# Mutating a minibinder against an alphaproteobacterial acetyltransferase

The binder covers a surface made mostly of loops on its target, an acetyltransferase from Alphaproteobacteria. One loop presents histidine, tryptophan and proline rings, with an acidic helix and a second loop nearby.

Target sequence: MASAETYRFRRALPSDLPMIRRWLRVPEVARWWGDPAEQIELITEDIELPEMATLIVSYRNRPFAFAQHYDAHQWPQPHLSHLPKGTRCIDAFIGAPDMMGCGHGKMFLRLLAQMLIDRGAPLVAIDPDPENVRARKSYEAAGFIGDTEYETGDGPCVLMQFKP

Starting binder, 63 residues: MTFPLYYKGKFYVVYDDGSVKEVSQEEYSKVAQEIQETGFLTRKEYKEDFKEAKEILEEALKR

Here is the predicted structure of the unmutated complex.
């Protein structure tokens, strides 16, 4: 397994914000995550929010990706509201452009999902834009399954689930 | 505001008058759907409304 020495997760700190801001401005990230100025404001608040786990992902000690996870019921979202108690939702993006499209997404998402299952989550969810084909393929390769589409306050999504 | 909450393993609804009721997950889901149908709240709007409703819930639970 290439997990223990290859990929590392750590909690994001305020000192990471300049790097996260740079990542949000990458066109492929901004295309799916939204306006960089708005998103950095939300992430700045999220770093201090206990209910939102905000993580920096590194590959061989190089930070390259951003991930968040939270209880599926933490905020009332209709498309998640019927999921089992304890379900965790993941949001993530690869920020380093040279690491996009190289298989890193499926690897770190599989590892993160499995860590959450090991900590007691009955399942893990992720809800990409239906048109984000690259993300959906990466999530499928990581072991997430689902094609049900929803409209949400943040736009259309597909609910995909990772089960033990 | 009427706002559904999940807090410490239980589902609640906080009503406009400040009253609080523990509800089933089905009722929580119904209220969440009704809120989205009226306005499609953004993540930022949910967080602000959540903070206010959570404060009301926490105060009610002290009684």
């Amino acid at each position: 397994m290439a997990s223990a020495e290859t990929y590392r997760f750590r909690r994001a700190l305020p000192s990471d914000l300049p790097m996260i801001r740079r990542w949000l401005r990458v066109p492929e990230v901004a295309r799916w995550w939204g306006d960089p100025a708005e998103q950095i404001e939300l992430i700045t608040e999220d770093i201090e929010l206990p209910e939102m786990a905000t993580l920096i992902v590194s590959y061989r000690n190089r930070p390259f990706a951003f991930a968040q996870h939270y209880d599926a019921h933490q905020w009332p979202q209709p498309h998640l509201s019927h999921l089992p108690k304890g379900t965790r939702c993941i949001d993530a993006f690869i920020g380093a452009p040279d690491m996009m499209g190289c298989g890193h997404g499926k690897m770190f998402l599989r590892l993160l999902a499995q860590m959450l299952i090991d900590r007691g989550a009955p399942l893990v969810a992720i809800d990409p834009d239906p048109e984000n084909v690259r993300a959906r393929k990466s999530y499928e390769a990581a072991g997430f399954i689902g094609d049900t589409e929803y409209e949400t306050g943040d736009g259309p999504c597909v609910l995909m689930q990772f089960k033990p | 505001m009427t706002f559904p909450l999940y807090y410490k393993g239980k589902f609640y609804v906080v009503y406009d008058d400040g009253s609080v009721k523990e509800v089933s997950q089905e009722e929580y889901s119904k209220v969440a759907q009704e809120i989205q149908e009226t306005g499609f709240l953004t993540r930022k709007e949910y967080k602000e409304d959540f903070k206010e409703a959570k404060e009301i819930l926490e105060e009610a639970l002290k009684r």

Every structure and outcome here is computed, and none rests on a binding measurement. Each variant is made from the parent sequence, meaning the best design so far, and compared with it. Residues belong to the binder unless identified as the target's.

## Variant 1

Problem: What follows from Tyr28→Ser/Gln33→Ile/Phe40→Asp, in the first helix and the loop after it?

Solution: Predicted binding is much weaker, and no reliable complex emerges. In the parent sequence, Tyr28 lies against target His73, Pro76 and Ser81, Phe40 covers target Glu151 to Gly153, and Gln33 only grazes target Pro78. Losing two aromatic rings is a plausible cause, but their effects cannot be separated.

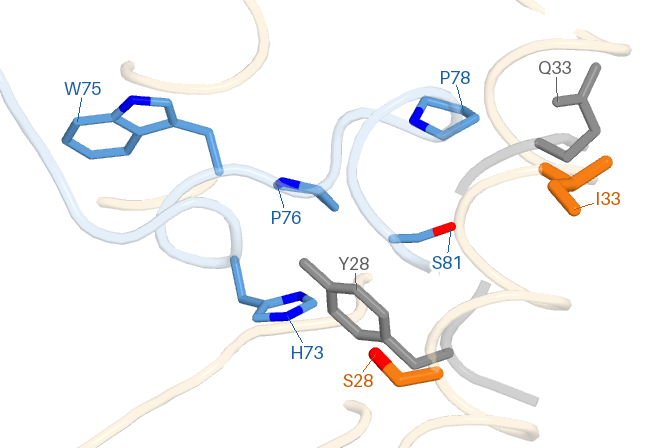
Tyr28→Ser/Gln33→Ile near target His73, Pro76 and Pro78, with old side chains gray, new ones orange and target residues blue. Here and below, any dashes link polar atoms that lie close in one sampled model; the description keeps to bonds found in a majority of the models.

## Variant 2

Problem: How does Phe11→Leu/Tyr46→Phe, in the second strand and second helix, fare?

Solution: The predicted effect is strongly negative, leaving the binder's placement uncertain. Phe11 ordinarily rests on target His73 and Lys85, while Tyr46 hydrogen-bonds to the backbone of target Pro76. Either the lost ring or the lost hydroxyl could be responsible.

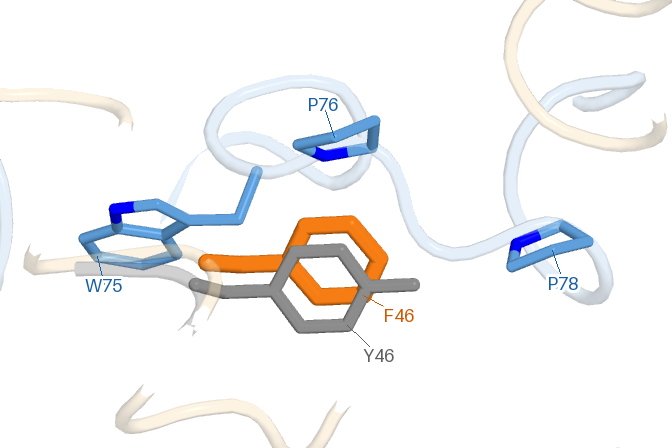
Tyr46→Phe beside target Trp75, Pro76 and Pro78.

## Variant 3

Problem: What does Lys44→Asn/Tyr46→Phe do in the second helix?

Solution: The pair is predicted to be harmless, but is not carried forward. Asn44 still touches target Leu42. Phe46 gives up the hydrogen bond but meets target Trp75 and Pro76, and Arg43 gains contacts with target Tyr70 and Trp75. The hydroxyl appears dispensable, which casts suspicion on Leu11 in variant 2.

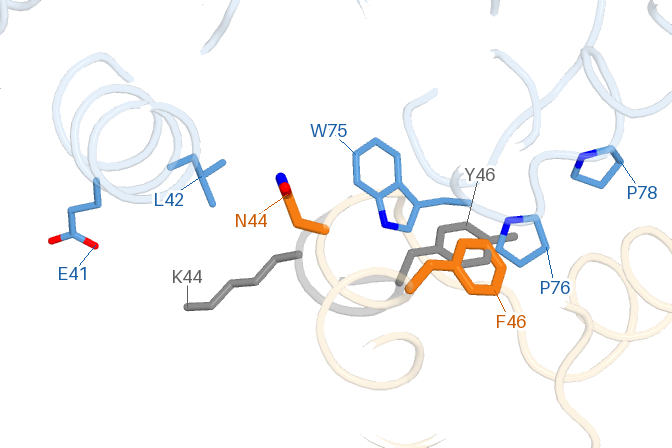
Lys44→Asn/Tyr46→Phe with target Leu42, Trp75 and Pro76.

## Variant 4

Problem: What comes of Gly9→Asp/Phe11→Leu/Lys44→Arg?

Solution: Predicted binding is far weaker, with no dependable pose. In the parent sequence, the backbone of Gly9, in the loop between the first two strands, hydrogen-bonds to target Lys85, and Lys44 touches target Leu42. Leu11 is again a suspect, although replacing a flexible glycine could also strain the loop.

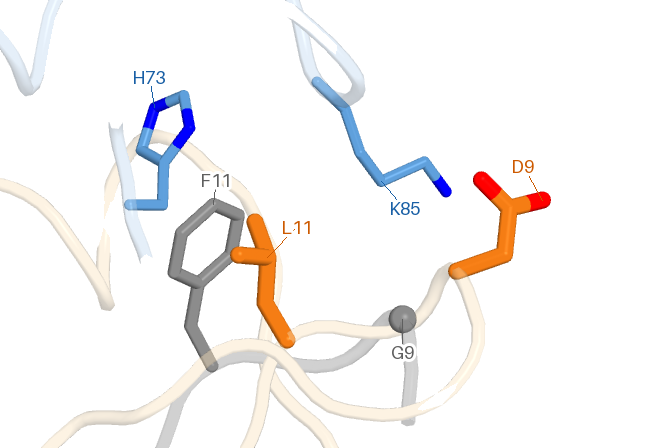
Gly9→Asp/Phe11→Leu beside target His73 and Lys85.

## Variant 5

Problem: How does Phe11→Trp/Gln33→Val compare with the parent sequence?

Solution: Predicted binding is about the same, so the parent sequence stays. Trp11 keeps the packing against target His73 and Lys85, and Val33 remains marginal. Although Gln25 and Tyr28 lose their hydrogen bonds to target His73, a larger aromatic ring seems acceptable at position 11.

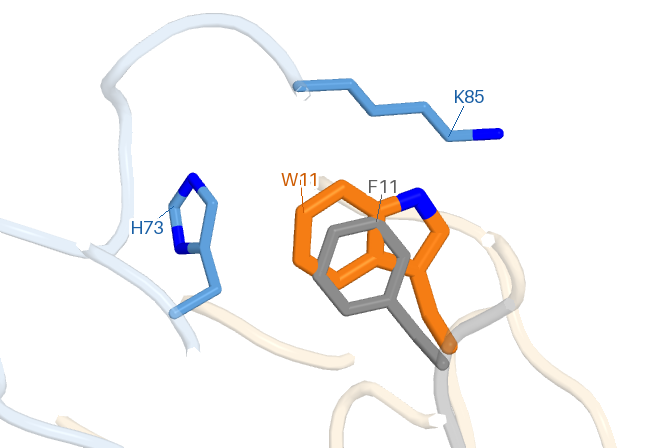
Phe11→Trp with target His73 and Lys85.

## Variant 6

Problem: What is the effect of Ser29→Thr/Gln36→Tyr in the first helix?

Solution: The predicted effect is negative. Thr29 keeps the hydrogen bond to the backbone of target Ser81 but loses the one to its side chain. Tyr36 spreads onto target Glu151 and Thr152 as Phe40 loses them, so the new ring may merely displace an existing one.

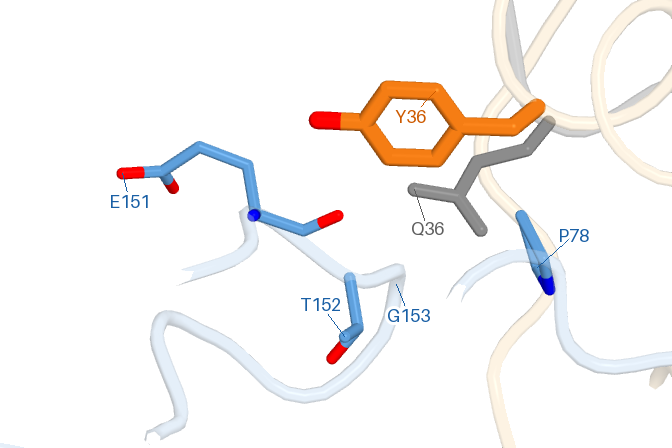
Gln36→Tyr near target Pro78, Glu151 and Thr152.

## Variant 7

Problem: What does Phe11→Leu do alone?

Solution: It is predicted to be very harmful, and the binder finds no convincing placement. This mutation is enough to account for variants 2 and 4. Leucine is hydrophobic, but probably cannot replace a flat aromatic face against target His73 and Lys85.

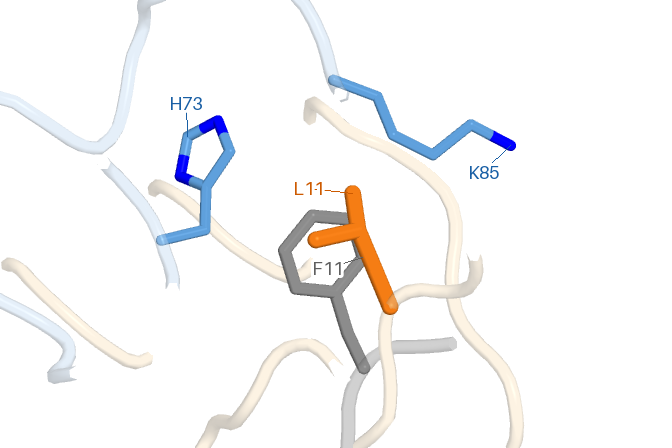
Phe11→Leu next to target His73 and Lys85.

## Variant 8

Problem: How does Gln25→Tyr, in the first helix, turn out?

Solution: Predicted binding is much weaker, without a trustworthy pose. Gln25 hydrogen-bonds to target His73 and to the backbone of target Ser81 and Leu83. Its amide both donates and accepts hydrogen bonds, in a geometry that bulky tyrosine probably cannot reproduce.

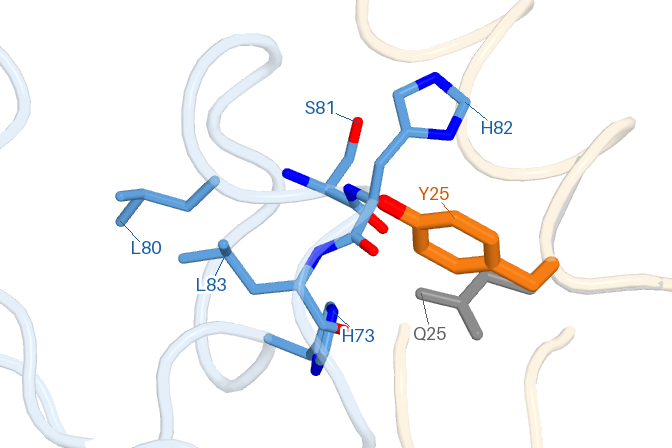
Gln25→Tyr laid onto the parent sequence's pose, with target His73, Ser81 and Leu83.

## Variant 9

Problem: What happens with Phe50→Glu in the second helix?

Solution: A large negative effect is predicted, and the complex is no longer well defined. Phe50 lies against target Gln74 and Trp75. Glutamate removes that ring and brings negative charge toward an acidic region, and either change could hurt.

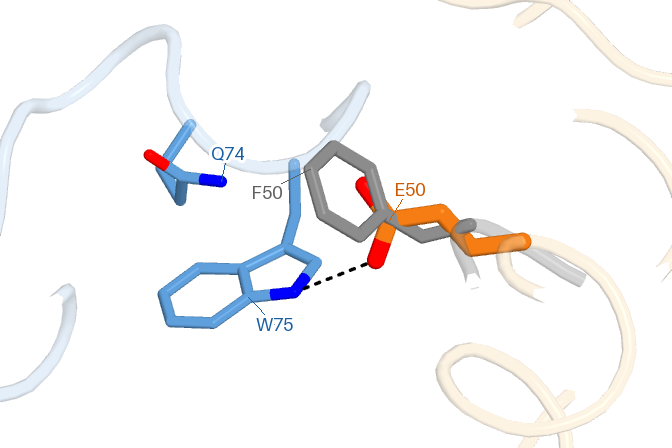
Phe50→Glu beside target Gln74 and Trp75.

## Variant 10

Problem: What results from Tyr6→Glu/Phe11→Asn/Lys47→Ala, spanning two strands and the second helix?

Solution: Predicted binding is far weaker, with no reliable arrangement to inspect. In the parent sequence, Tyr6 contacts target Asp71, His73 and Lys85, while Lys47 forms a salt bridge with target Asp46 and leans on target Trp75. Losing the ring at position 11 might suffice, so the cost of the other mutations is unknown.

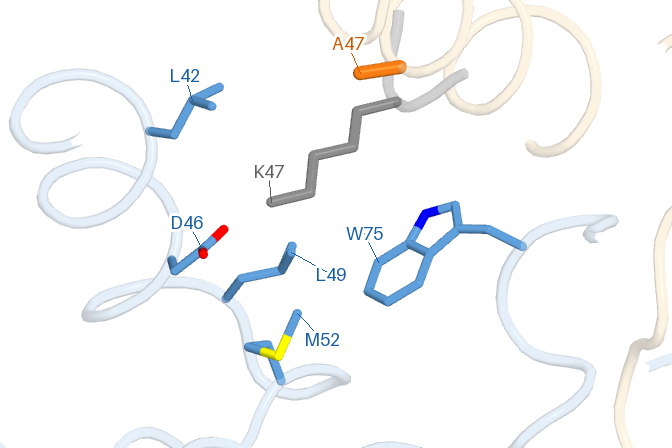
Lys47→Ala laid onto the parent sequence's pose, with target Asp46 and Trp75.

## Variant 11

Problem: How does Tyr46→Leu fare in the second helix?

Solution: Predicted binding is stronger, and this becomes the parent sequence. Leu46 loses the hydrogen bond to target Pro76 but still fits against it and reaches target Gln77. Arg43 gains contacts with target Tyr70 and Trp75, as it does without net benefit in variant 3, so leucine's compact fit may be the better explanation.

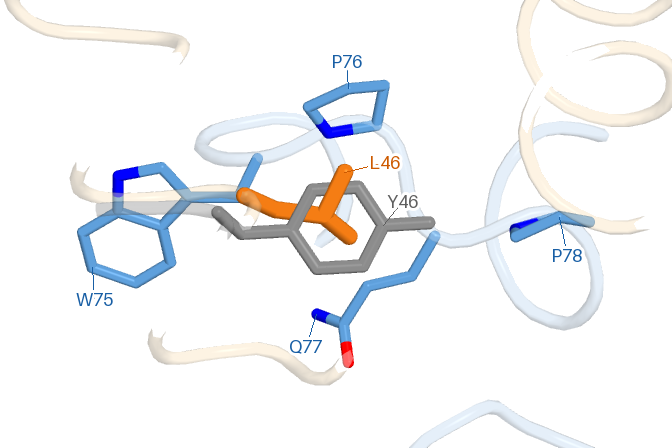
Tyr46→Leu with target Trp75, Pro76 and Gln77.

## Variant 12

Problem: What does Thr42→Ile do in the loop before the second helix?

Solution: The mutation is predicted to be very harmful. Thr42 sits against target Gly153, whereas Ile42 only brushes that loop. Arg43 loses its hydrogen bond to target Tyr70 and its contact with target Trp75, and Leu46 leaves target Gln77. A larger, nonpolar side chain may unsettle the start of the helix.

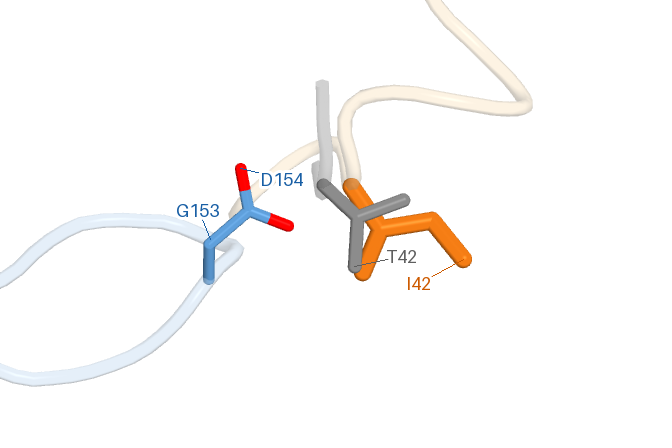
Thr42→Ile near target Gly153 and Asp154.

## Variant 13

Problem: What is the outcome of Phe11→Val?

Solution: Predicted binding is much weaker. Val11 makes no lasting contact with the target, Tyr6 and Gly9 lose hold of target Lys85, and Gln25 loses its hydrogen bond to target His73. New contacts elsewhere do not compensate. The aromatic ring seems to support its neighbours' interactions as well as its own.

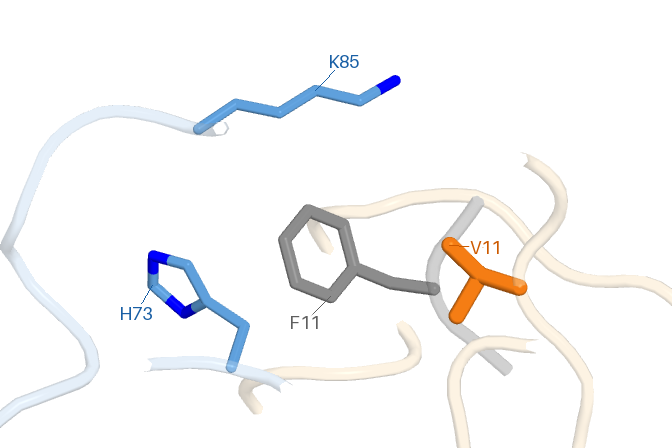
Phe11→Val with target His73 and Lys85.

## Variant 14

Problem: How does the design respond to Thr42→Asn/Leu46→Met?

Solution: The predicted effect is negative. Asn42 only skims target Gly153 and Asp154. Met46 adds contact with target Trp75, but Arg43 loses both that residue and target Tyr70. The disturbance resembles variant 12, though either mutation could cause it.

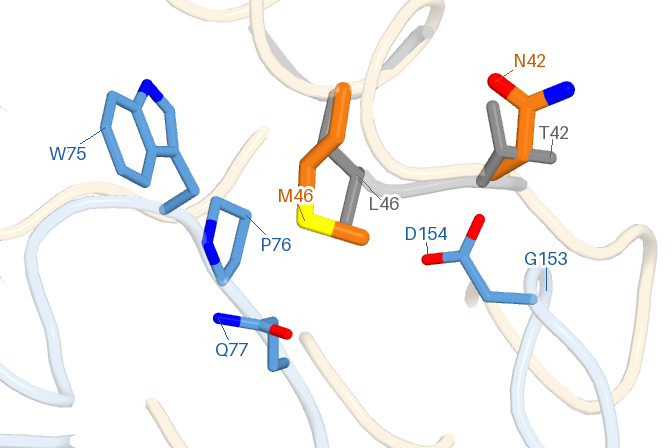
Thr42→Asn/Leu46→Met near target Trp75, Pro76 and Gly153.

## Variant 15

Problem: What follows from Gln36→Leu/Leu41→Ile/Leu46→Met, across the helices and their connecting loop?

Solution: Together they are predicted to be harmful. Leu36 still touches target Pro78 but lacks the amide that bonds to the backbone of target Glu151. Position 41 stays peripheral, Met46 trades target Gln77 for Trp75, and Arg43 loses its bond to target Tyr70. Methionine is again implicated, but not isolated.

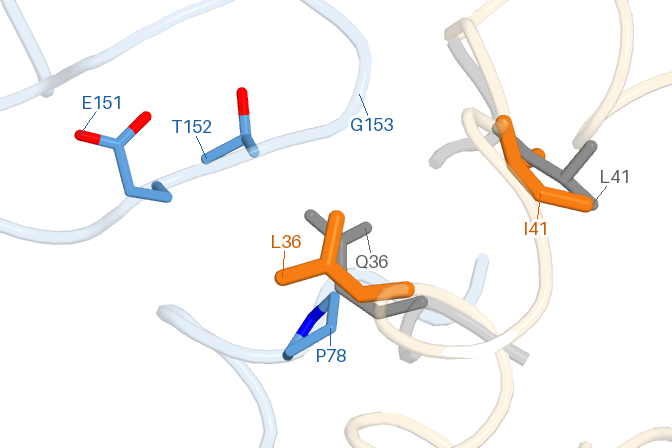
Gln36→Leu/Leu41→Ile with target Pro78, Glu151 and Gly153.

## Variant 16

Problem: What does Gln25→Thr/Tyr28→Leu do in the first helix?

Solution: Predicted binding is far weaker. Thr25 retains none of glutamine's hydrogen bonds to the target. Leu28 still touches target His73 but loses the bond to its backbone and the packing against target Pro76 and Ser81. Both replacements may be too short to engage this loop fully.

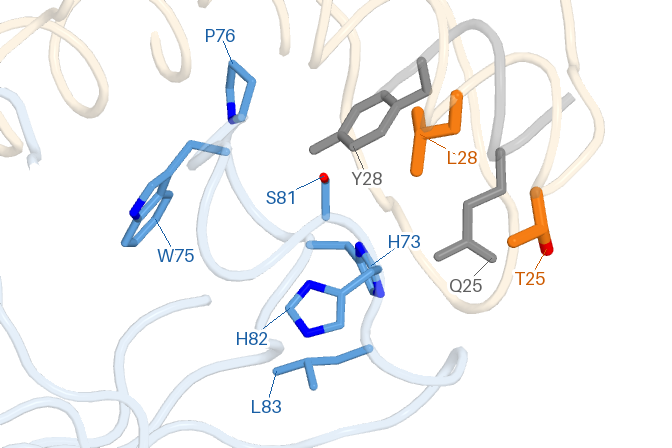
Gln25→Thr/Tyr28→Leu beside target His73, Pro76, Ser81 and Leu83.

## Variant 17

Problem: How does Phe40→Gly/Phe50→Trp turn out?

Solution: The pair is predicted to be helpful, and both mutations enter the parent sequence. Phe40 has only glancing contact by this stage, so glycine sacrifices little. Trp50 keeps target Trp75 and extends to target Glu51, while Thr42 gains target Asp154. The broader ring, a more flexible loop or both may explain the gain.

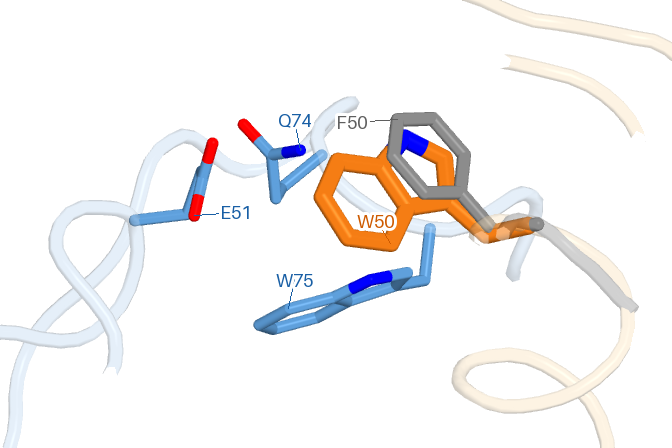
Phe50→Trp with target Glu51, Gln74 and Trp75.

## Variant 18

Problem: What is the effect of Tyr6→Gln/Trp50→Tyr?

Solution: Predicted binding is essentially unchanged, and neither mutation is kept. Gln6 loses target Lys85 but hydrogen-bonds to target Asp71. Tyr50 loses target Glu51, stays against target Trp75 and bonds to target Gln74. New polar interactions may offset the reduced packing.

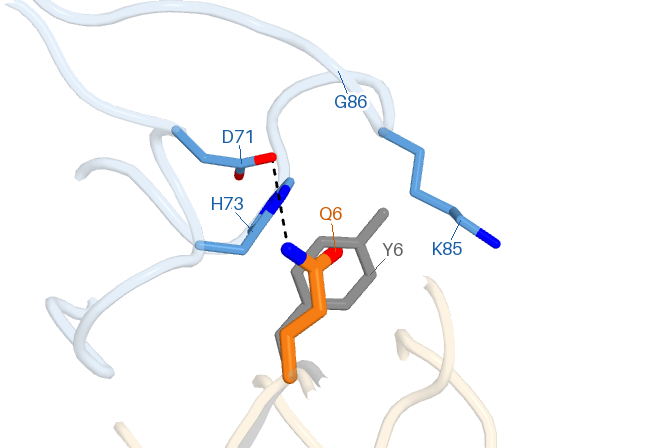
Tyr6→Gln near target Asp71, His73 and Lys85.

## Variant 19

Problem: What comes of Phe11→Tyr/Arg43→Leu/Lys44→Arg?

Solution: The predicted effect is positive, and all three are carried forward. Tyr11 keeps a ring against target His73 and adds a hydrogen bond to it, while Gln25 loses its own. Leu43 gives up arginine's polar links to target Tyr70, Gln77 and Asp91, but nestles against target Trp75 and Gln77 and retains its backbone bond to target Asp154. Arg44 adds a salt bridge to target Glu45. No single mutation can be credited.

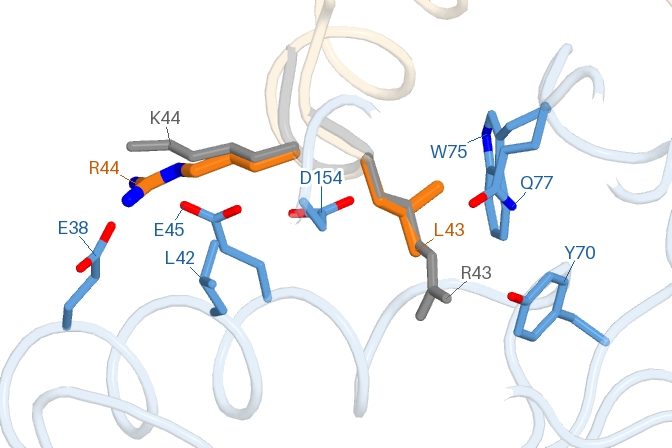
Arg43→Leu/Lys44→Arg with target Glu45, Trp75, Gln77 and Asp154.

## What the target wants from a binder

Variant 19 is the best design overall, with much stronger predicted binding than the start. It carries Phe11→Tyr/Phe40→Gly/Arg43→Leu/Lys44→Arg/Tyr46→Leu/Phe50→Trp.

Final sequence: MTFPLYYKGKYYVVYDDGSVKEVSQEEYSKVAQEIQETGGLTLRELKEDWKEAKEILEEALKR

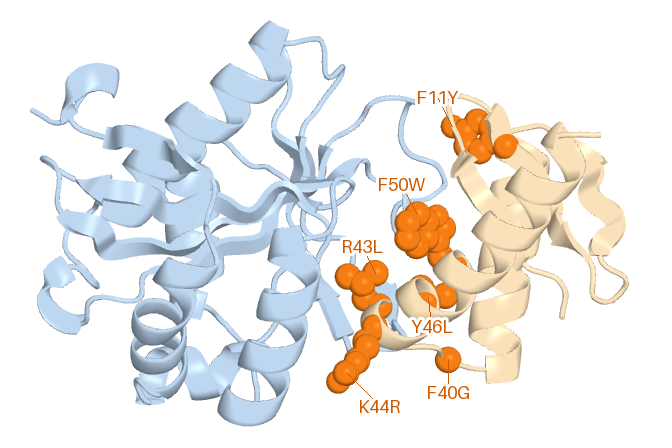
The final complex, with the target pale blue, the binder pale orange and side chains that differ from the start as orange spheres.

The predictions favor a binder that surrounds the target loop from His73 to Lys85. Around target His73, they favor an aromatic ring at position 11, together with Gln25 and Tyr28, which hydrogen-bond to the target's backbone. Around target Trp75 and Pro76, they favor leucine at 46 and an aromatic ring at 50, joined in the best design by Leu43. Thr42 meets the target loop containing Asp154, while positively charged Arg44, Lys47 and Lys54 pair with target Glu45, Asp46 and Glu51.

The clearest choices to avoid, each predicted to be very harmful alone, are leucine or valine at 11, tyrosine at 25, isoleucine at 42 and glutamate at 50. Smaller residues at 28, replacements for Gln36 and methionine at 46 also look unfavorable, though that evidence comes only from combined mutations.